# Substitutions in an antibody Fv against a four-helix bundle protein

The target was a four-helix bundle protein, or one domain of it, from the Cyanobacteriota/Melainabacteria group. Its site was a helical surface mixing acidic and hydrophobic side chains.

Target sequence: MGKKQKLYKLRANISSNVQQIKYLLEHCIFKSDDTLEKDILAEIALEKSEIISKMAEKIGRILNH

Starting antibody Fv: VH: EVQLVESGGGLVQPGGSLRLSCAASGYTFILRFVHWVRQAPGKGLEWIGGILAARGRIIFSPKFKGRFTISADTSKNTAYLQMNSLRAEDTAVYYCARNAYYFGLYYWGQGTLVTVSS VL: DIQMTQSPSSLSASVGDRVTITCRASSSVDSYYFHWYQQKPGKAPKLLIYSASSLESGVPSRFSGSRSGTDFTLTISSLQPEDFATYYCQQLDSSTYVSTFGQGTKVEIK

Modelled complex:
Amino acid sequence: MGKKQKLYKLRANISSNVQQIKYLLEHCIFKSDDTLEKDILAEIALEKSEIISKMAEKIGRILNH
Amino acid sequence: EVQLVESGGGLVQPGGSLRLSCAASGYTFILRFVHWVRQAPGKGLEWIGGILAARGRIIFSPKFKGRFTISADTSKNTAYLQMNSLRAEDTAVYYCARNAYYFGLYYWGQGTLVTVSS
Amino acid sequence: DIQMTQSPSSLSASVGDRVTITCRASSSVDSYYFHWYQQKPGKAPKLLIYSASSLESGVPSRFSGSRSGTDFTLTISSLQPEDFATYYCQQLDSSTYVSTFGQGTKVEIK
Repeated sequence: MGKKQKLYKLRANISSNVQQIKYLLEHCIFKSDDTLEKDILAEIALEKSEIISKMAEKIGRILNH
Repeated sequence: EVQLVESGGGLVQPGGSLRLSCAASGYTFILRFVHWVRQAPGKGLEWIGGILAARGRIIFSPKFKGRFTISADTSKNTAYLQMNSLRAEDTAVYYCARNAYYFGLYYWGQGTLVTVSS
Repeated sequence: DIQMTQSPSSLSASVGDRVTITCRASSSVDSYYFHWYQQKPGKAPKLLIYSASSLESGVPSRFSGSRSGTDFTLTISSLQPEDFATYYCQQLDSSTYVSTFGQGTKVEIK
């Protein structure tokens, strides 16, 4: 896989994870109380932010050679 | 590096009690669930429950609620499994684990053996 | 609780064979919360595939996961000597947050 194709795939994966975080946070906002579900969804959203951070680091390595 | 280390296993008589420890390092302990999973000799995996220490949130398999309790000491980055009224069928290797990827259990300890017999 | 029933319970196969393991959920399961594990004797389980079809880092591409309705499938396209192990499915019920494992599938050398 060429350098440009790797960057396109990383960008698509970041976008997908950001959309999943938005979905998770919307569910947290619309829950009626400070429930088990909020704690679960928030923990998953945190995990996805860590995944996005690692993808951004990988993009930096590709761009720097 | 994320590490989980179980301890406190051993031989105990039926009706006895035992507390297992899961010492965690390499991540922010209170912000991630720690889970307990057991495996009886020659048998499959059995999820017991988990704790999110920052919120005091405990999730439990209905099978274990009542005899087992889960807690954490945030000053020691350690989760606990308290087991009471132990029976022979509780003989198993007990693992602690930390989830990733929508509660997939990516990080595991080495396990600690609990043997319940007379 | 959602029960996960694996089939087969065990199988014998040769190196190079295509192996298929199925896990059937007793009710609807959110694919994001469905995972596959490999366990070798004396070791902790290893997360293999997460969210039904996503390959964990460092897992060989011969492993794949798929879903059809309540049936989740793990496929090993060309079995290797290191793949002889027991495989487990796991789900987390997104309404109760209770997790269950399947009973396991033992893959043995023929």

Numbering is sequential along each chain. Binder residues are marked heavy or light, and unmarked residues belong to the target. The site's acids included D39, E43, E47 and E50, interspersed with hydrophobic L36, I40, I44, L46 and I51. All structures and binding outcomes here were computed, not measured.

## Step 1: heavy I59K and Y101R

The form with heavy I59K and Y101R was predicted to grip the target far less tightly than the starting design. Heavy I59 had packed against I40, while heavy Y101 had rested on I51 and hydrogen-bonded to E47 through the backbone. No reliable pose emerged, perhaps because both new charges faced hydrophobic surface.

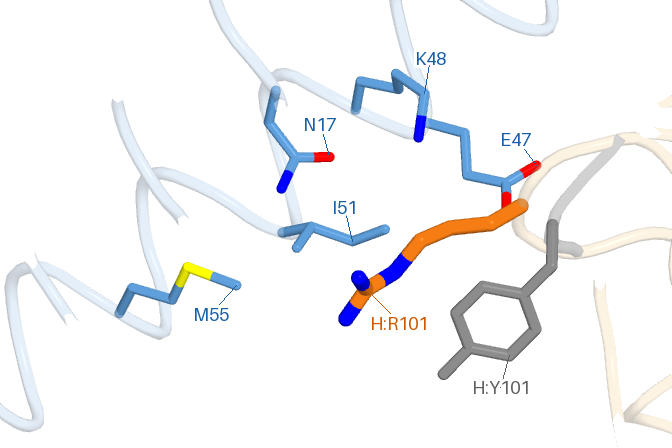
Heavy Y101R overlaid on the earlier pose near E47, K48 and I51, with the old side chain gray, the new one orange and target residues blue. Here and below, any dashes link polar atoms that lie close in one sampled model; some don't hold up in repeat predictions, and the text doesn't count them.

## Step 2: heavy L31K and F103T

Relative to the starting design, heavy L31K with F103T greatly weakened the predicted association. Heavy L31 had covered L46, and heavy F103 had lain across I40 and I44. The variant could not be placed confidently. Charged lysine and small threonine plausibly gave poorer hydrophobic cover.

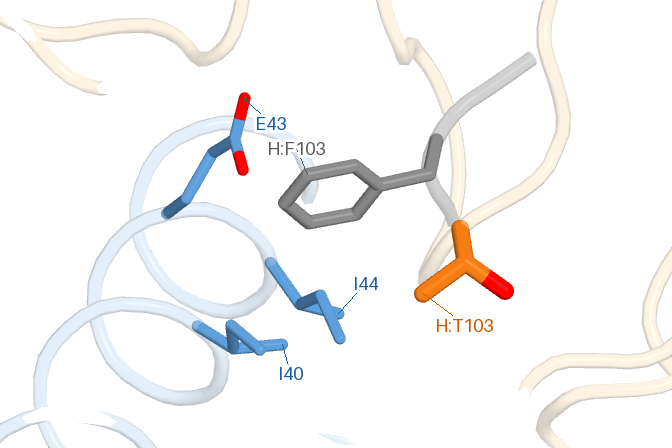
Heavy F103T beside I40, E43 and I44.

## Step 3: heavy R55Y and Y101I

With heavy R55Y and Y101I, the binder likely ranked far below the starting design. Tyrosine could not reproduce the salt bridge from heavy R55 to D39, and isoleucine changed the shape presented to I51. Without a dependable pose, neither could be singled out.

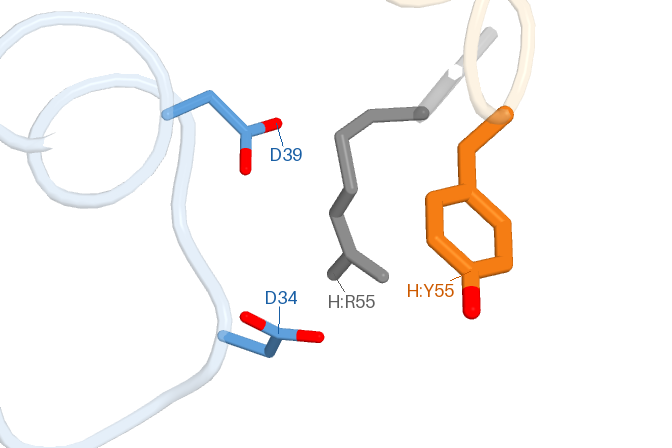
Heavy R55Y overlaid on the earlier pose near D34 and D39.

## Step 4: heavy R57K and N99D

The heavy R57K and N99D form had a much looser predicted grip. Heavy R57 had packed on L36 and paired with D39, and heavy N99 had hydrogen-bonded to E43. The binding mode became uncertain. Lysine kept the positive charge, but aspartate may have been repelled by E43.

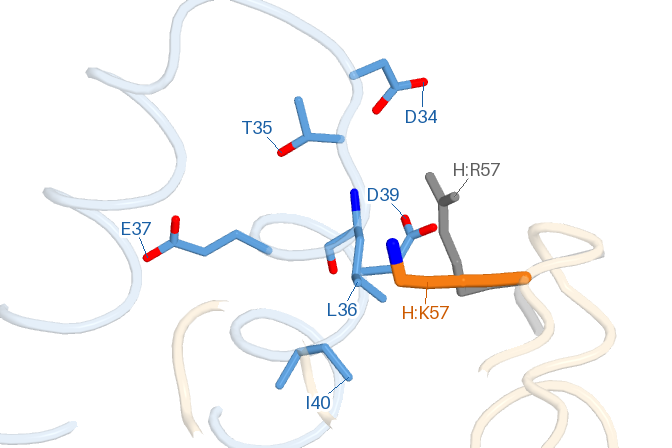
Heavy R57K overlaid on the earlier pose near T35, L36 and D39.

## Step 5: heavy F33I and A100H

Heavy F33I with A100H sharply weakened the modelled association. Heavy F33 had packed against I40 and E43, with a backbone hydrogen bond to the latter, while heavy A100 had only grazed E47. No convincing complex formed, possibly reflecting the lost phenyl ring or a poorly fitting histidine.

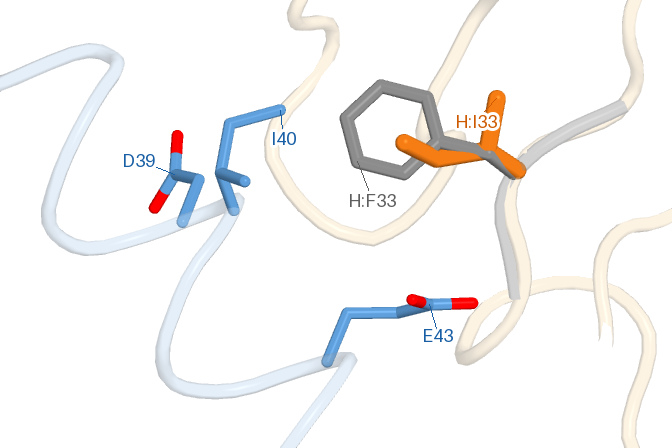
Heavy F33I overlaid on the earlier pose near D39, I40 and E43.

## Step 6: light Y32E and Y97W

With light Y32E and Y97W, the binder was predicted to rank above the starting design. Light W97 kept the tyrosine's packing on L36, E37 and I40 and also reached L41. Light E32 gave up the contact with Q20 and found no steady partner. The broader indole ring offered a plausible explanation, although it was not tested alone. Both substitutions were carried forward in the best design so far.

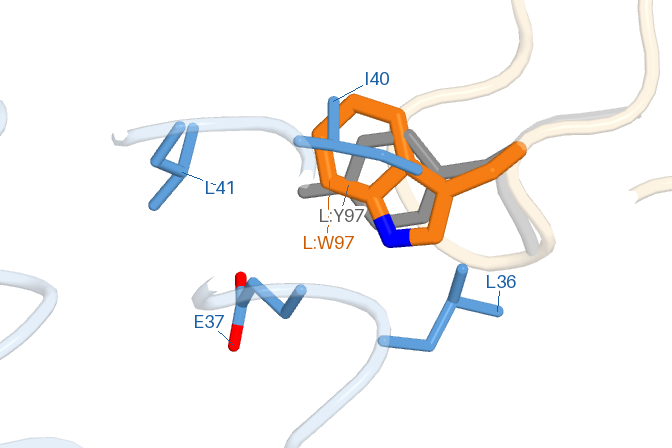
Light Y97W against L36, E37, I40 and L41.

## Step 7: heavy R57G and F103Y

The heavy R57G and F103Y form was expected to hold the target less tightly than the best design so far. Glycine surrendered the arginine's salt bridge to D39 and hydrogen bond to T35, and only brushed L36. Heavy Y103 still packed on I40 and I44 and added a hydrogen bond to E43, which apparently did not offset those losses.

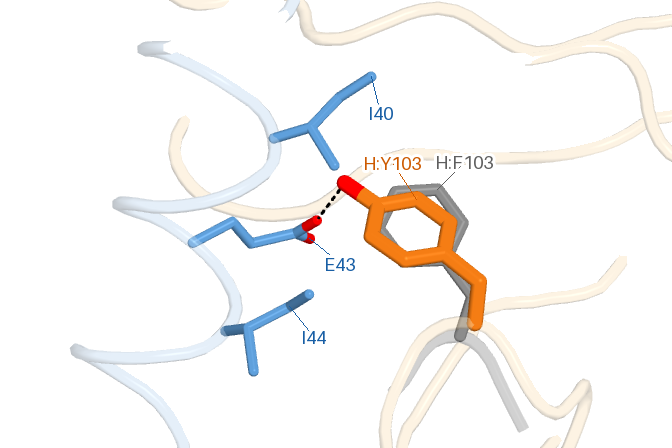
Heavy F103Y beside I40, E43 and I44.

## Step 8: heavy L52M and light W97S

Relative to the best design so far, heavy L52M with light W97S greatly weakened the computed association. Heavy L52 had leaned on D39, and light W97 had covered L36, E37, I40 and L41. No pose could be trusted. Serine was presumably too small for that patch, though methionine may also have contributed.

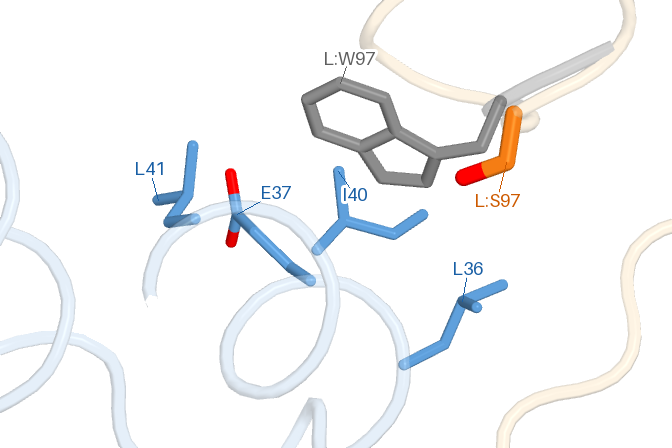
Light W97S overlaid on the earlier pose near L36, E37, I40 and L41.

## Step 9: heavy Y101L and light T96N

With heavy Y101L and light T96N, the binder likely ranked below the best design so far. Heavy L101 packed on E47, K48 and I51 but lacked the earlier backbone hydrogen bond to E47, and light N96 lost a marginal contact with L36. Elsewhere, heavy R32 and R98 gained salt bridges to E47, while heavy F103 lost I44. These mixed changes did not clearly explain the decline.

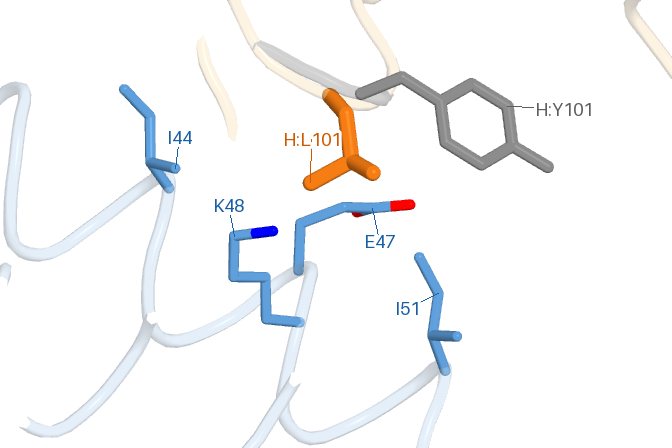
Heavy Y101L among I44, E47, K48 and I51.

## Step 10: heavy F103R and light Y33K

The form carrying heavy F103R and light Y33K was predicted to grip far less tightly. Both original rings had packed on I44, and heavy F103 also on I40. The variant had no well-defined placement, consistent with the cost of burying charges against isoleucines.

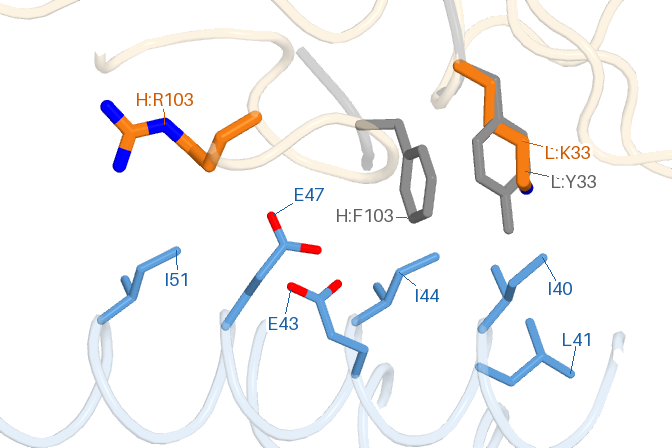
Heavy F103R and light Y33K overlaid on the earlier pose near I40, E43 and I44.

## Step 11: heavy R55D and A100E

Heavy R55D with A100E severely weakened the predicted association. The salt bridge from heavy R55 to D39 was no longer possible, and a glutamate replaced the alanine beside E47. No credible pose remained, and repulsion between acids was a reasonable inference at both positions.

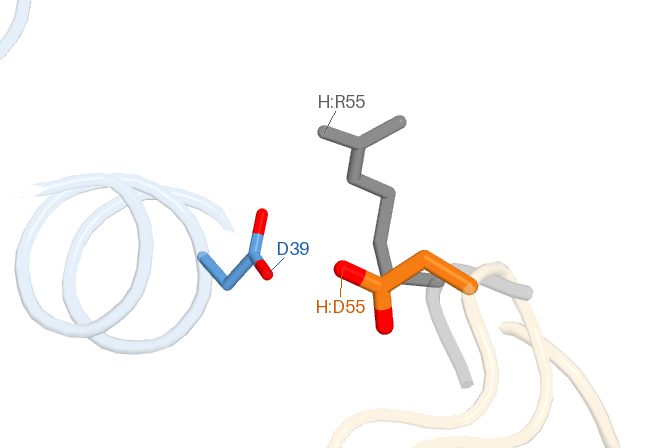
Heavy R55D overlaid on the earlier pose near D39.

## Step 12: heavy F33R and light W97R

With heavy F33R and light W97R, the binder likely fell far below the best design so far. Both aromatic rings had packed on I40, and their replacement left the pose unresolved. Despite nearby E37 and E43, arginine seemed a poor substitute for this hydrophobic cover.

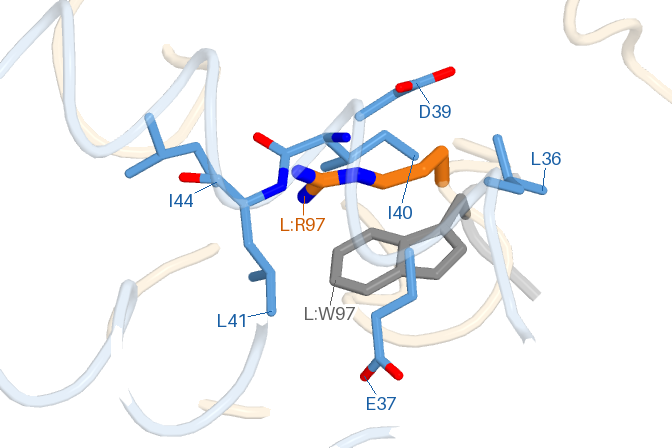
Light W97R overlaid on the earlier pose near L36, E37, I40 and L41.

## Step 13: heavy N99S and A100L

The heavy N99S and A100L form was predicted to grip much more tightly than the best design so far. Heavy S99 kept the hydrogen bond to E43 and added one to E47. Where alanine had merely skimmed E47, heavy L100 packed against E47, E50, I51 and K54. Heavy R32 and F103 gained packing on E43, and heavy F33 on D39, while light W97 lost E37.

A compact hydroxyl donor may have fitted better between the acids, while leucine covered I51 and the nonpolar stems of charged side chains. Their separate contributions were unknown, and both were carried forward.

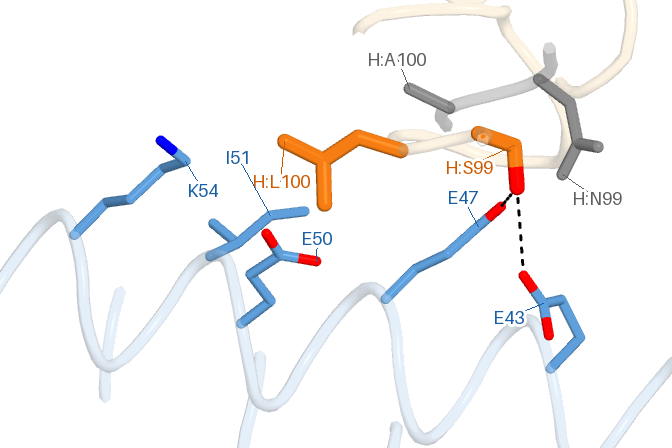
Heavy N99S and A100L against E43, E47, E50, I51 and K54.

## Step 14: heavy R98S and light T96A

Relative to this new best design, heavy R98S with light T96A greatly weakened the modelled association. Heavy R98 had formed a salt bridge with E50, whereas light T96 had scarcely met L36. No reliable complex emerged. The lost ion pair was the likelier cause, though altered loop shape could not be excluded.

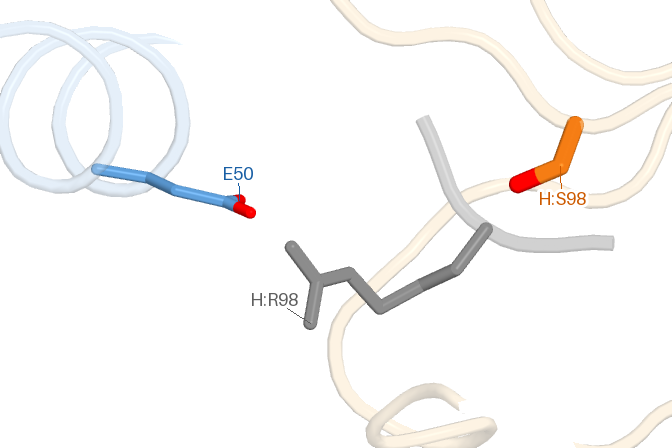
Heavy R98S near E50.

## Step 15: heavy R32Y and Y101L

With heavy R32Y and Y101L, the binder was predicted to rank far below the best design so far, and its pose was uncertain. Heavy R32 had bridged E43 and E50 and packed along E43, L46 and E47, while heavy Y101 had covered I51. Heavy L101 had allowed a pose in step 9, casting suspicion on the arginine's loss, although the backgrounds differed.

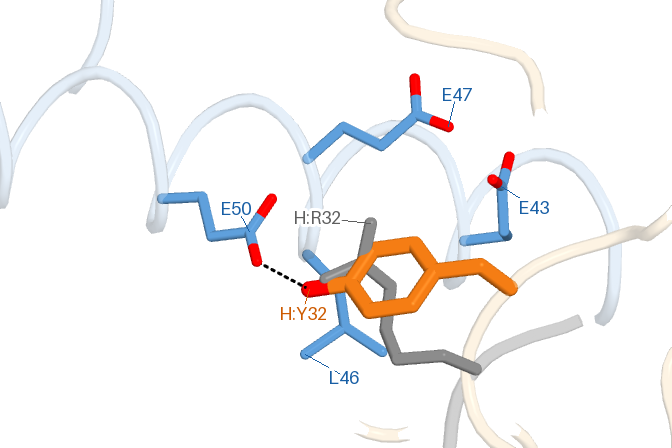
Heavy R32Y beside E43, L46, E47 and E50.

## Step 16: heavy S99G and F103L

The heavy S99G and F103L form had about the same predicted grip as the best design so far, which was retained. Heavy L103 preserved the packing on I40, E43 and I44 and the backbone hydrogen bond to E47, suggesting that a ring was unnecessary there. Heavy G99 lost the serine's hydrogen bonds to E43 and E47, so these were either dispensable or compensated.

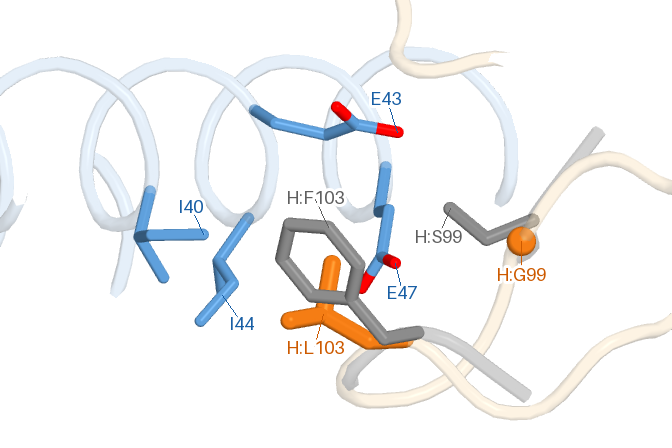
Heavy S99G and F103L near I40, E43, I44 and E47.

## Step 17: heavy L100R and Y102R

Heavy L100R with Y102R greatly weakened the computed association. Heavy L100 had reached I51 and K54, while heavy Y102 had packed on I44 and K48 and hydrogen-bonded to E47 and K48. No confident placement was found. The arginines may have disrupted packing and been repelled by the target's lysines.

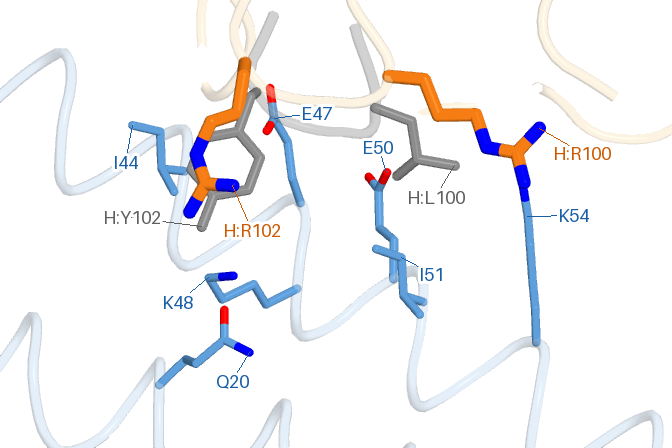
Heavy L100R and Y102R among I44, E47, K48, I51 and K54.

## What the predictions favored

The best design overall came from step 13 and combined heavy N99S and A100L with light Y32E and Y97W. It was predicted to bind far better than the start, with moderate confidence in its interface.

Final sequence: VH: EVQLVESGGGLVQPGGSLRLSCAASGYTFILRFVHWVRQAPGKGLEWIGGILAARGRIIFSPKFKGRFTISADTSKNTAYLQMNSLRAEDTAVYYCARSLYYFGLYYWGQGTLVTVSS VL: DIQMTQSPSSLSASVGDRVTITCRASSSVDSEYFHWYQQKPGKAPKLLIYSASSLESGVPSRFSGSRSGTDFTLTISSLQPEDFATYYCQQLDSSTWVSTFGQGTKVEIK

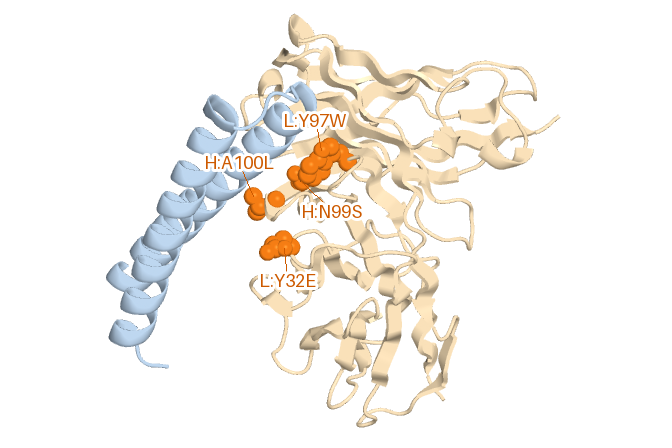
The final complex, with the target pale blue, the binder pale orange and side chains differing from the start as orange spheres.

Because substitutions came in pairs, preferences at single positions remained inferences. The predictions favored arginines facing the acids: heavy R55 and R57 at D39, heavy R32 at E43 and E50, and heavy R98 at E50. Between E43 and E47, they favored a small, uncharged residue at heavy 99.

Along the hydrophobic stripe, they favored tryptophan at light 97 over L36 and I40, phenylalanine at heavy 33 over I40, and phenylalanine or leucine at heavy 103 over I40 and I44. Tyrosines at light 33 and heavy 102 covered I44, while heavy L100 and Y101 covered I51.

The changes to avoid were removing those arginines, placing acids opposite the target's acids, and replacing hydrophobic cover with charged or very small side chains. Even on this acidic site, positive charge was favored only where it met a carboxylate without displacing nonpolar packing.